Designing an antibody Fv against a Gemmata HTH_17 DNA-binding protein

The site on this target, an HTH_17 DNA-binding protein from Gemmata, posed a mixed chemical problem. Its helices and loops offered hydrophobic side chains to bury, but among them lay charges and backbone groups that would need new partners once stripped of water.

Target sequence: MLTVTEAAEHACVSESLVYAWCADGTLPHTRMGRKGKRGTIRIAVEALDGVLSAFKVGARRSCSEHSENHRKDP

Starting Fv: VH: EVQLQQSGAEVVRSGASVKLSCTASGFTISNGAIHWVKQRPEKGLEWIGWILGGDTTNYVPKFQGKATMTADTSSNTAYLQLSSLTSEDTAVYYCNAVGAYGGKAFDYWGQGTLVTVSA VL: DIVMTQSQKFMSTSVGDRVSITCKASQNVGTNVAWYQQKPGQSPKLMIYSASNRYTGVPDRFTGSGSGTDFTLTISNMQSEDLADYFCQQQGSEPLTFGAGTKLELK

Folding the sequences together gives this model.
Amino acid sequence: MLTVTEAAEHACVSESLVYAWCADGTLPHTRMGRKGKRGTIRIAVEALDGVLSAFKVGARRSCSEHSENHRKDP
Amino acid sequence: EVQLQQSGAEVVRSGASVKLSCTASGFTISNGAIHWVKQRPEKGLEWIGWILGGDTTNYVPKFQGKATMTADTSSNTAYLQLSSLTSEDTAVYYCNAVGAYGGKAFDYWGQGTLVTVSA
Amino acid sequence: DIVMTQSQKFMSTSVGDRVSITCKASQNVGTNVAWYQQKPGQSPKLMIYSASNRYTGVPDRFTGSGSGTDFTLTISNMQSEDLADYFCQQQGSEPLTFGAGTKLELK
């Protein structure tokens, strides 16, 4: 299970985008805490990889593996 | 309902640049991926690359330096800029919004933009 | 790059026929294959994703099958509105690549 920070690093995306995916139902997640309170989000690696696959953005591209992915860190 | 409206056909001179647009409705481009695809009648469909989250890009190597993908979140519009145009760039260019929407797969295409490069 | 080969560029068919369009990947892509339909003057339309899953609104007569390197799109009881170009696309490895297409024509 990943935190939002770990998920963002895994997918090479911003934490903001991971939160947006959780909020709109795109990314399955577990929220720890009471309804109506901000809780801790936990994300299965398999769920995150499924979202990337659905966007057709490859099985995995590390931010640090190839130079093209480097140049797009906002 | 997701719709992608692309800019109109372009006739441009060799050596010039052109910037194509793809405006989304029913889909927030900064929350997903926009793919760009080139189609020539004899060459079929060629994938150019994608822009994810409105800012993260990946290009097929042959299109690096030729194509530049950007997005404007405020207008919900993705852009494809083509530089140093040659006759090989004459094609129809599509934007494609693909992914999961509330956990369900979706695949939507713009109507395509014809770019014609003249001498 | 993974090459997607559709060996049949054209296929002659009649309404009511069963048609099978093949696509071969140059290396194992698992089930990461989509099939697209394209009619003249229109953008591509997703028919099958993940090798065998029909996209929303796609008629039951469209069936996708295969895994690894060999993939088939089958159209049972072919209808006149099914006359189009059909492209496979592998989505298992970047860059994403398309087959050259198979055009269905009336006999």

All structures and changes in binding came from a model that scored predicted interfaces, and none was measured. Numbering runs sequentially along each chain. Antibody residues are marked VH or VL, and unmarked residues belong to the target.

At the start, VH Ala33 and VH Val98 lay against Phe55, VH Trp50 against Val57, and VH Leu52 against Val13. Lys56 formed a salt bridge with VH Asp107 and a hydrogen bond with VL Tyr36. This design was the first running best.

1. The first variant combined VH G102A with VL G92Y, one swap in each CDR3 loop. VH Gly102 had grazed Gly25, and VL Gly92 had no lasting contact. The score was essentially unchanged, so the starting design stayed. Neither new side chain engaged the target, which probably explained the indifference.

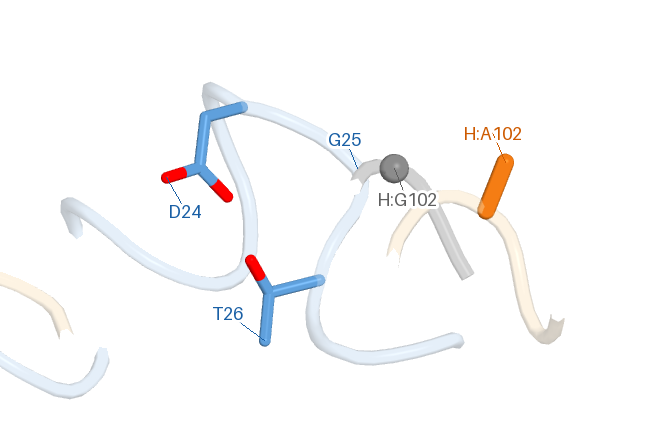
VH G102A near Asp24, Gly25 and Thr26, with the old side chain gray, the new one orange and target residues blue. These views use one predicted model apiece and draw its polar contacts as dashes; the text goes by what most predictions agree on, which may be fewer bonds.

2. In VH A33I/G99V/G103K, the CDR-H1 alanine had touched Phe55. In CDR-H3, VH Gly99 had shared a backbone hydrogen bond with Ala54, while VH Gly103 had no partner. The variant was superior by the score and became the running best. VH Ile33 still met Phe55, and the other new residues made no stable contact. The pose shifted, letting VH Asn96 bond to Lys56 and VH Ala100 reach Thr26 and Phe55. This reseating may have supplied the gain, but no single swap could be credited.

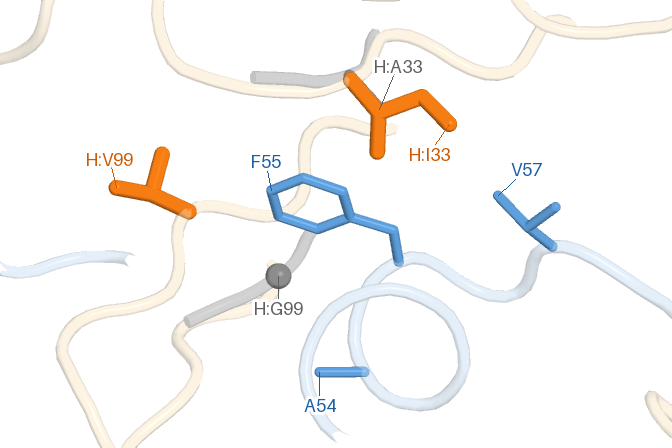
VH A33I/G99V with target Ala54, Phe55 and Val57.

3. VL E94N replaced a CDR-L3 glutamate that had bonded to the Gly58 backbone and rested against Gly58 and Arg60. The swap was predicted to stabilize the complex and was carried forward. VL Asn94 bonded to the backbones of Val57 and Ala59, while VH Val98 gained Ala54 and VH Ala100 left Phe55. An amide both donates and accepts hydrogen bonds, which likely suited this exposed backbone.

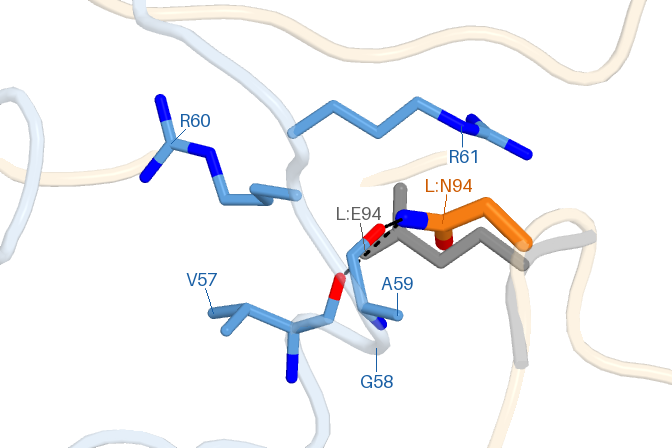
VL E94N beside the target stretch from Val57 to Arg61.

4. VH G54D was paired with VL G92Y. The first glycine, in CDR-H2, had no steady partner, and the second now shared a backbone bond with Ala59. Inferior by the score, the variant was dropped. VH Asp54 bonded to Ser14 and touched Leu17, and VL Tyr92 leaned on Ala59, but VH Asn31 lost its bond to Trp21 and VH Val98 left Ala54. The new contacts may not have repaid those losses.

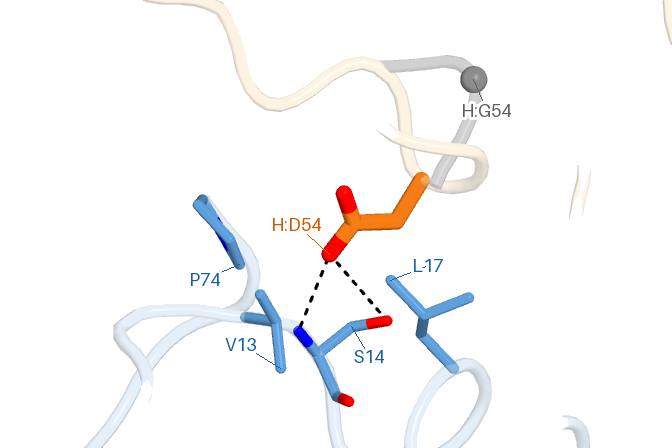
VH G54D near Val13, Ser14 and Leu17, with the old binder laid onto the new pose.

5. VH I33A/V98G trimmed two side chains that had touched Phe55, the CDR-H3 valine also meeting Ala54. Predicted stability hardly moved, and the running best stood. VH Ala33 still reached Phe55, whereas VH Gly98 only brushed the target. New contacts from VH Ala100 to Val51 and VH Ala105 to Ala54 perhaps offset the lost packing.

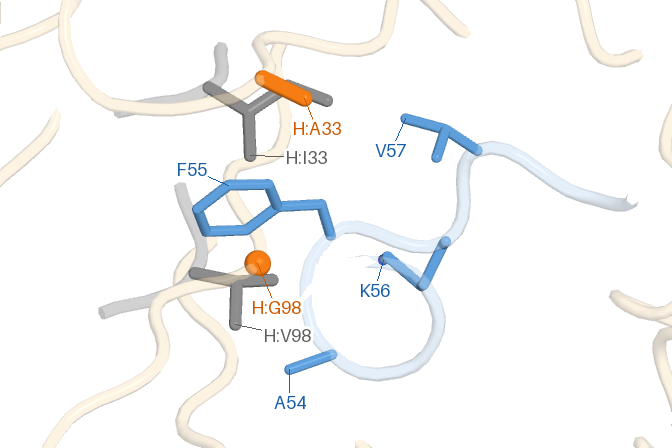
VH I33A/V98G around target Ala54, Phe55, Lys56 and Val57.

6. Next came VH N31G/A105R/F106Y. VH Asn31 in CDR-H1 had bonded through its backbone to Trp21; in CDR-H3, the alanine had skimmed Ala54 and the phenylalanine had no regular contact. The combination was predicted to destabilize the complex greatly and was discarded. VH Gly31 kept the Trp21 bond, VH Arg105 bonded to the Ser53 and Ala54 backbones, and VH Tyr106 found no partner. Only the contact of VH Val98 with Ala54 disappeared, so the contacts did not explain so large a fall.

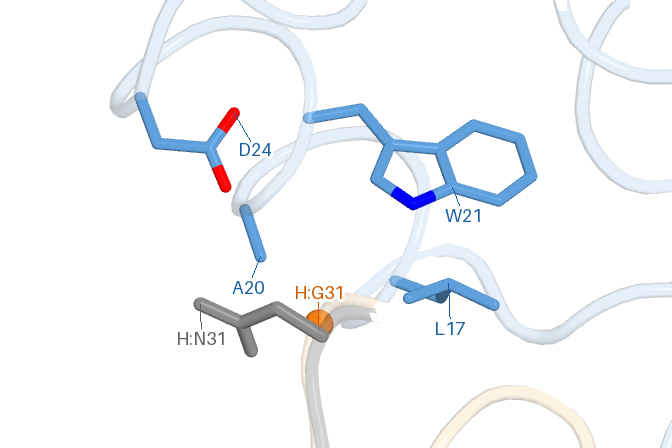
VH N31G with target Leu17, Ala20, Trp21 and Asp24.

7. VH V98G/A105R brought two earlier swaps together, at the valine covering Ala54 and Phe55 and the alanine just reaching Ala54. This pair proved superior by the score and became the running best. VH Arg105 bonded to both the backbone and side chain of Ser53 and lay along Ser53 and Ala54, while VH Ala100 gained Val51. Removing the valine may have let CDR-H3 settle so that the long arginine could engage the helix, though neither swap was tested alone.

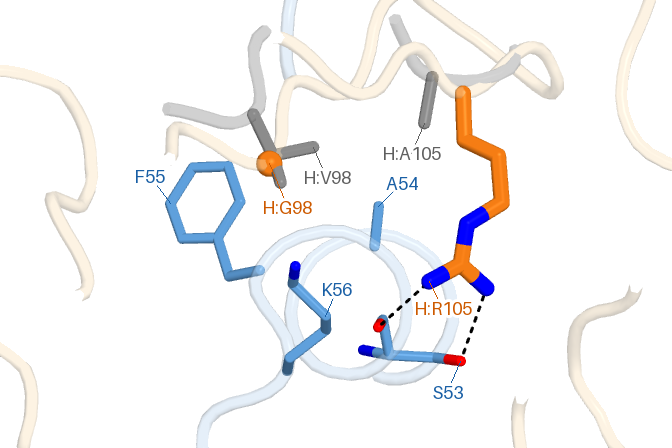
VH V98G/A105R beside target Ser53, Ala54, Phe55 and Lys56.

8. In VH N31G/G54D, the asparagine had by now bonded to Asp24 as well as Trp21, while the glycine still lacked a partner. The variant was far inferior by the score. VH Gly31 bonded to Thr26 instead, VH Asp54 again engaged Ser14 and Leu17, and VH Leu52 came off Val13. Both swaps had appeared in inferior variants, and either could have contributed.

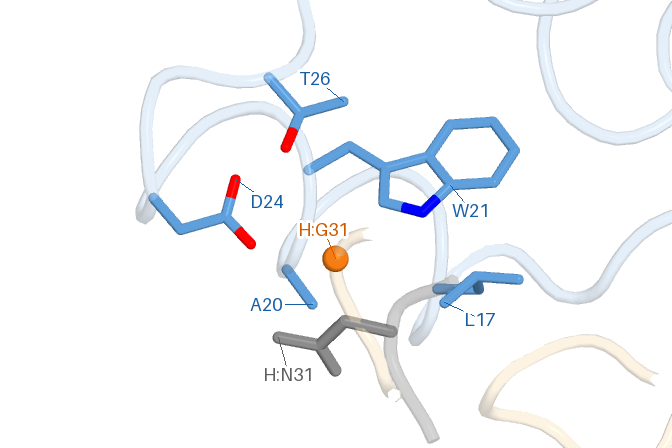
VH N31G near target Trp21, Asp24 and Thr26.

9. VH N31G was then joined with VL G92Y, changing the asparagine that held Trp21 and Asp24 and the glycine bonded to Ala59. A large destabilization was predicted. Both backbone bonds survived, but the Asp24 bond vanished and the pose moved, parting VH Trp50 from Arg60, VH Leu52 from Val13 and VL Asn94 from Ala59. Glycine may have loosened CDR-H1 besides removing a polar side chain.

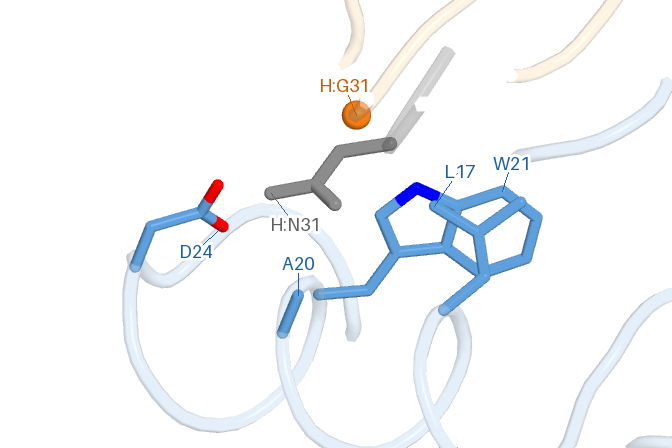
VH N31G and the target residues Leu17, Ala20, Trp21 and Asp24.

10. VH R105K with VL N94D altered the arginine on Ser53 and the asparagine bonded to the backbone from Val57 to Ala59. By the score, the result was far inferior. The model could not place this antibody reliably, leaving its contacts unknown. Lysine has fewer donor groups than arginine, and charged aspartate has none on its side chain, so either swap might have broken bonds to the target backbone.

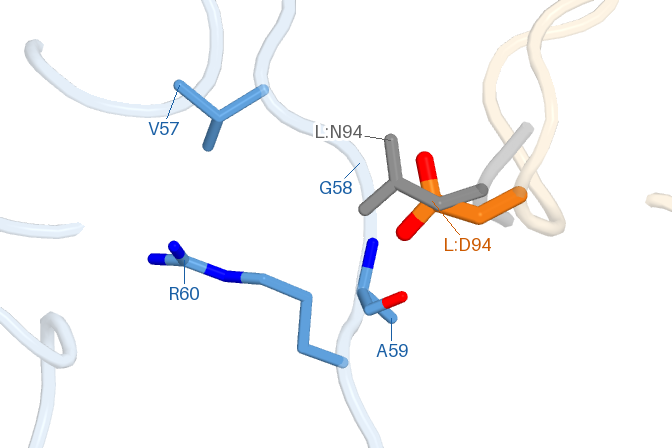
VL N94D near Val57 to Arg60, with the variant laid onto the earlier pose.

11. This variant carried VH Y59D/G98D and VL S50I. The CDR-H2 tyrosine had rested on Arg71, the glycine had brushed Ala54 and Phe55, and the CDR-L2 serine had grazed Ser53. Together the swaps were predicted to destabilize the complex severely. No dependable pose emerged. Burying a carboxylate beside Phe55 was one plausible cost, but it could not be separated from the other changes.

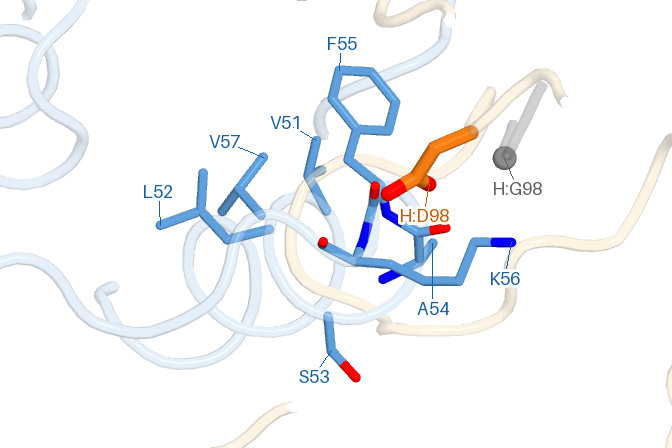
VH G98D near Val51 to Val57, with the variant overlaid on the earlier pose.

12. VH S30V/I33W changed two CDR-H1 residues, a serine lightly touching Leu17 and the isoleucine on Phe55. The variant scored as greatly inferior. VH Val30 held no contact, while VH Trp33 spread across Val13, Trp21, Leu52, Phe55 and Val57. However, VH Trp50 lost Val57 and Arg60, and VH Leu52 lost Val13. The bulky indole seemed to gain its contacts by displacing its neighbours.

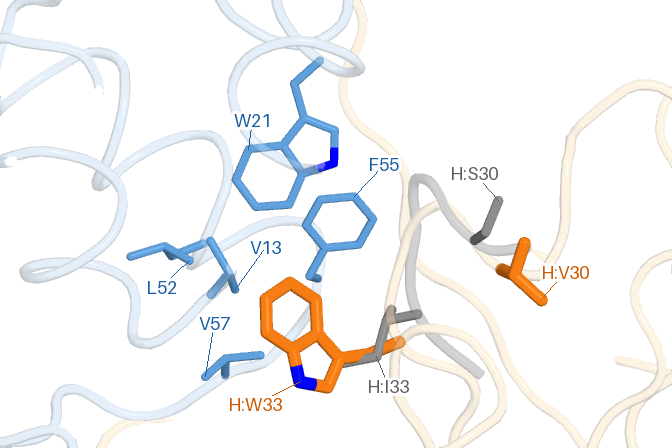
VH S30V/I33W with target Val13, Trp21, Leu52, Phe55 and Val57.

13. VL G92Y was tried alone, at the glycine whose backbone bonded to Ala59. It left the score about level and was not kept. VL Tyr92 retained that bond and added a backbone bond and packing with Arg60, but VH Trp50 moved from Arg60 to Arg61 and VL Asn94 lost Ala59. This apparently even trade pointed to VH N31G as the main liability in variant 9.

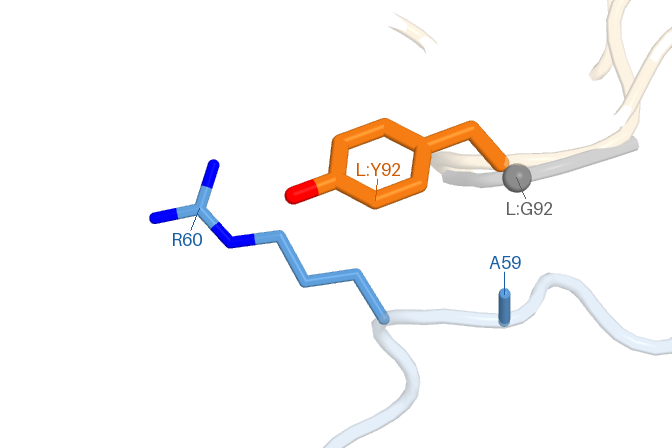
VL G92Y beside target Ala59 and Arg60.

14. VH N31W/A100I enlarged the asparagine bonded to Trp21 and Asp24 and the CDR-H3 alanine lying against Val51. The model predicted strong destabilization and gave no trustworthy arrangement of the complex. Loss of the Asp24 bond or crowding at either position could have been responsible.

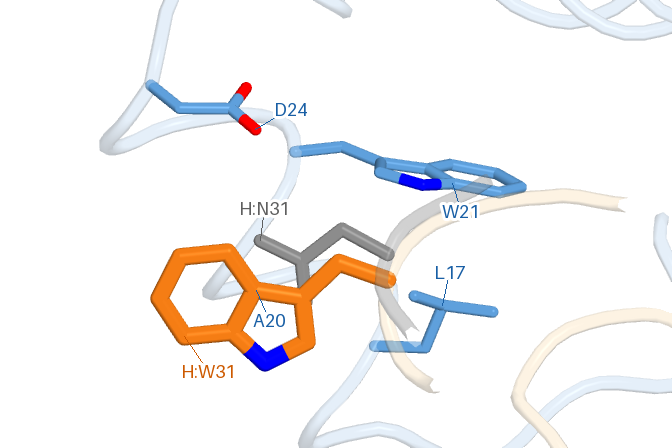
VH N31W among target Leu17, Ala20, Trp21 and Asp24.

15. VH G53D replaced a CDR-H2 glycine in glancing contact with Leu17. This single swap was far inferior by the score. The pose was too uncertain to show why, but a charge beside leucine may have been costly, or the loop may have needed backbone angles that favor glycine.

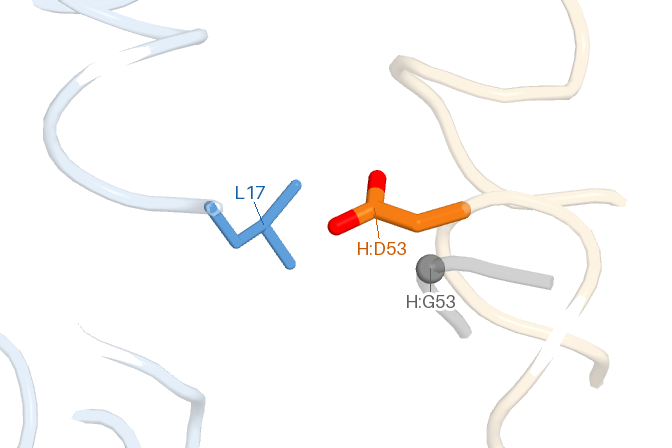
VH G53D near Leu17, with the variant superimposed on the earlier pose.

16. VH G98T put a branched side chain where glycine had only skimmed Ala54 and Phe55. It was predicted to destabilize the complex. VH Thr98 touched both residues and bonded to the Ala54 backbone, yet VH Asn31 lost Asp24, VH Ala100 lost Val51 and VH Gly102 lost its bond to Gly25. With VH Arg105 present, bulk here probably disturbed the seating of the surrounding loops.

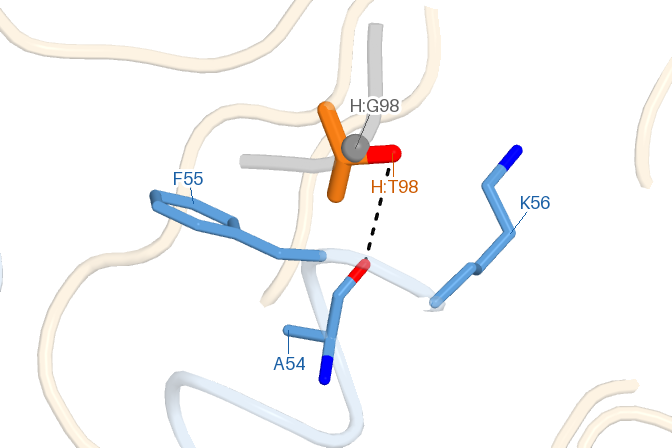
VH G98T next to target Ala54, Phe55 and Lys56.

17. VH I33R/Y101L exchanged the isoleucine on Phe55 and a CDR-H3 tyrosine lying over Gly25. The score placed this variant as far inferior, and its binding geometry remained unresolved. A long, charged arginine may have fitted poorly where alanine and isoleucine had been tolerated, although losing the tyrosine ring could also have mattered.

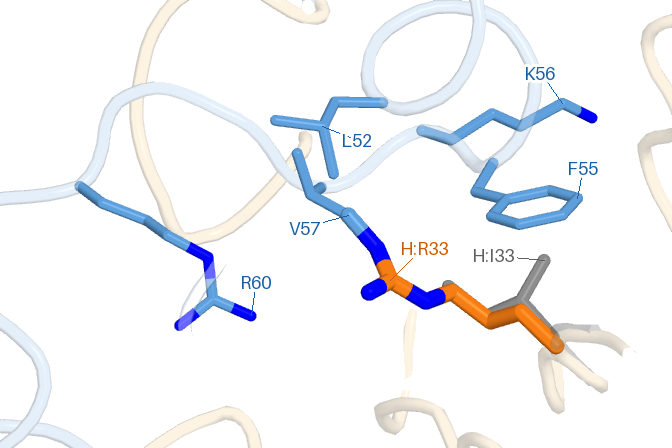
VH I33R with target Leu52, Phe55, Lys56, Val57 and Arg60.

18. VH G32K added a long, charged side chain at a CDR-H1 glycine that had scarcely reached Phe55. The swap was predicted to destabilize the complex sharply. With no reliable pose, contacts offered no explanation, but lysine may have lacked room or been cut off from water.

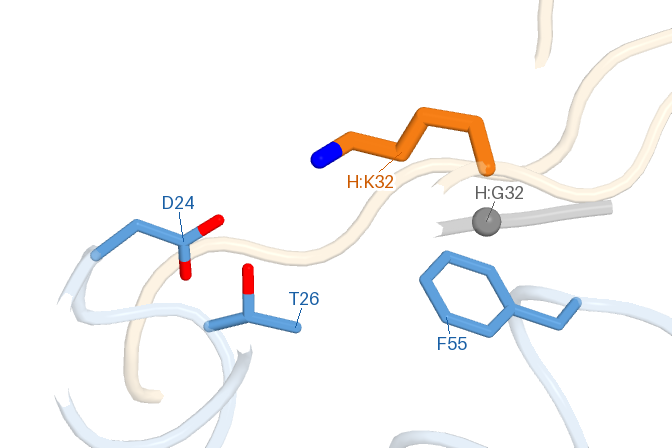
VH G32K near target Asp24, Thr26 and Phe55.

The overall best was variant 7, carrying VH A33I/V98G/G99V/G103K/A105R and VL E94N. It was far superior to the start by the score, and its interface was predicted with moderate confidence.

Final Fv: VH: EVQLQQSGAEVVRSGASVKLSCTASGFTISNGIIHWVKQRPEKGLEWIGWILGGDTTNYVPKFQGKATMTADTSSNTAYLQLSSLTSEDTAVYYCNAGVAYGKKRFDYWGQGTLVTVSA VL: DIVMTQSQKFMSTSVGDRVSITCKASQNVGTNVAWYQQKPGQSPKLMIYSASNRYTGVPDRFTGSGSGTDFTLTISNMQSEDLADYFCQQQGSNPLTFGAGTKLELK

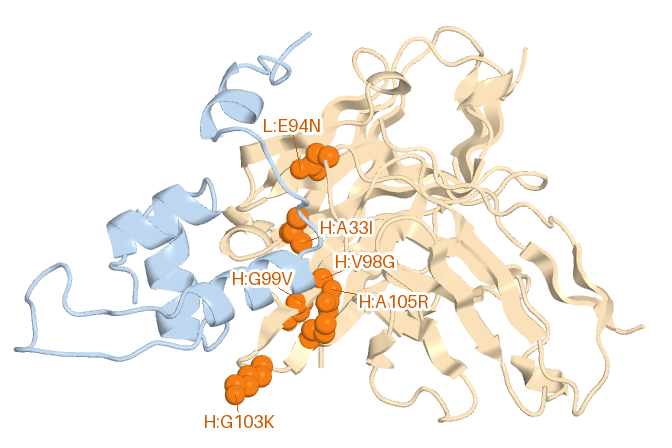
The whole final complex, with the target pale blue, the binder pale orange and side chains that differ from the start as orange spheres.

The predictions favored a binder that covered Phe55 and its hydrophobic neighbours while satisfying the polar groups around them. VH Ile33, VH Trp50 and VH Leu52 provided the cover, with a modest nonpolar side chain apparently suiting VH position 33. Lys56 received a countercharge from VH Asp107 and hydrogen bonds from VH Asn96 and VL Tyr36, and VH His35 bonded to the Phe55 backbone, although these partners were never varied.

Around that core, the model favored an amide at VL position 94 for the backbone from Val57 to Ala59, the only gain traced to a single swap. It also favored keeping VH Asn31 near Trp21 and Asp24, and pairing VH Arg105 on Ser53 with glycine at VH position 98. It disfavored lysine in place of VH Gly32, aspartate in place of VH Gly53 and, on the weaker evidence of combined swaps, aspartate at VH position 54 and tryptophan or arginine at VH position 33. Extra contacts at one residue generally brought no predicted benefit when they cost established contacts elsewhere.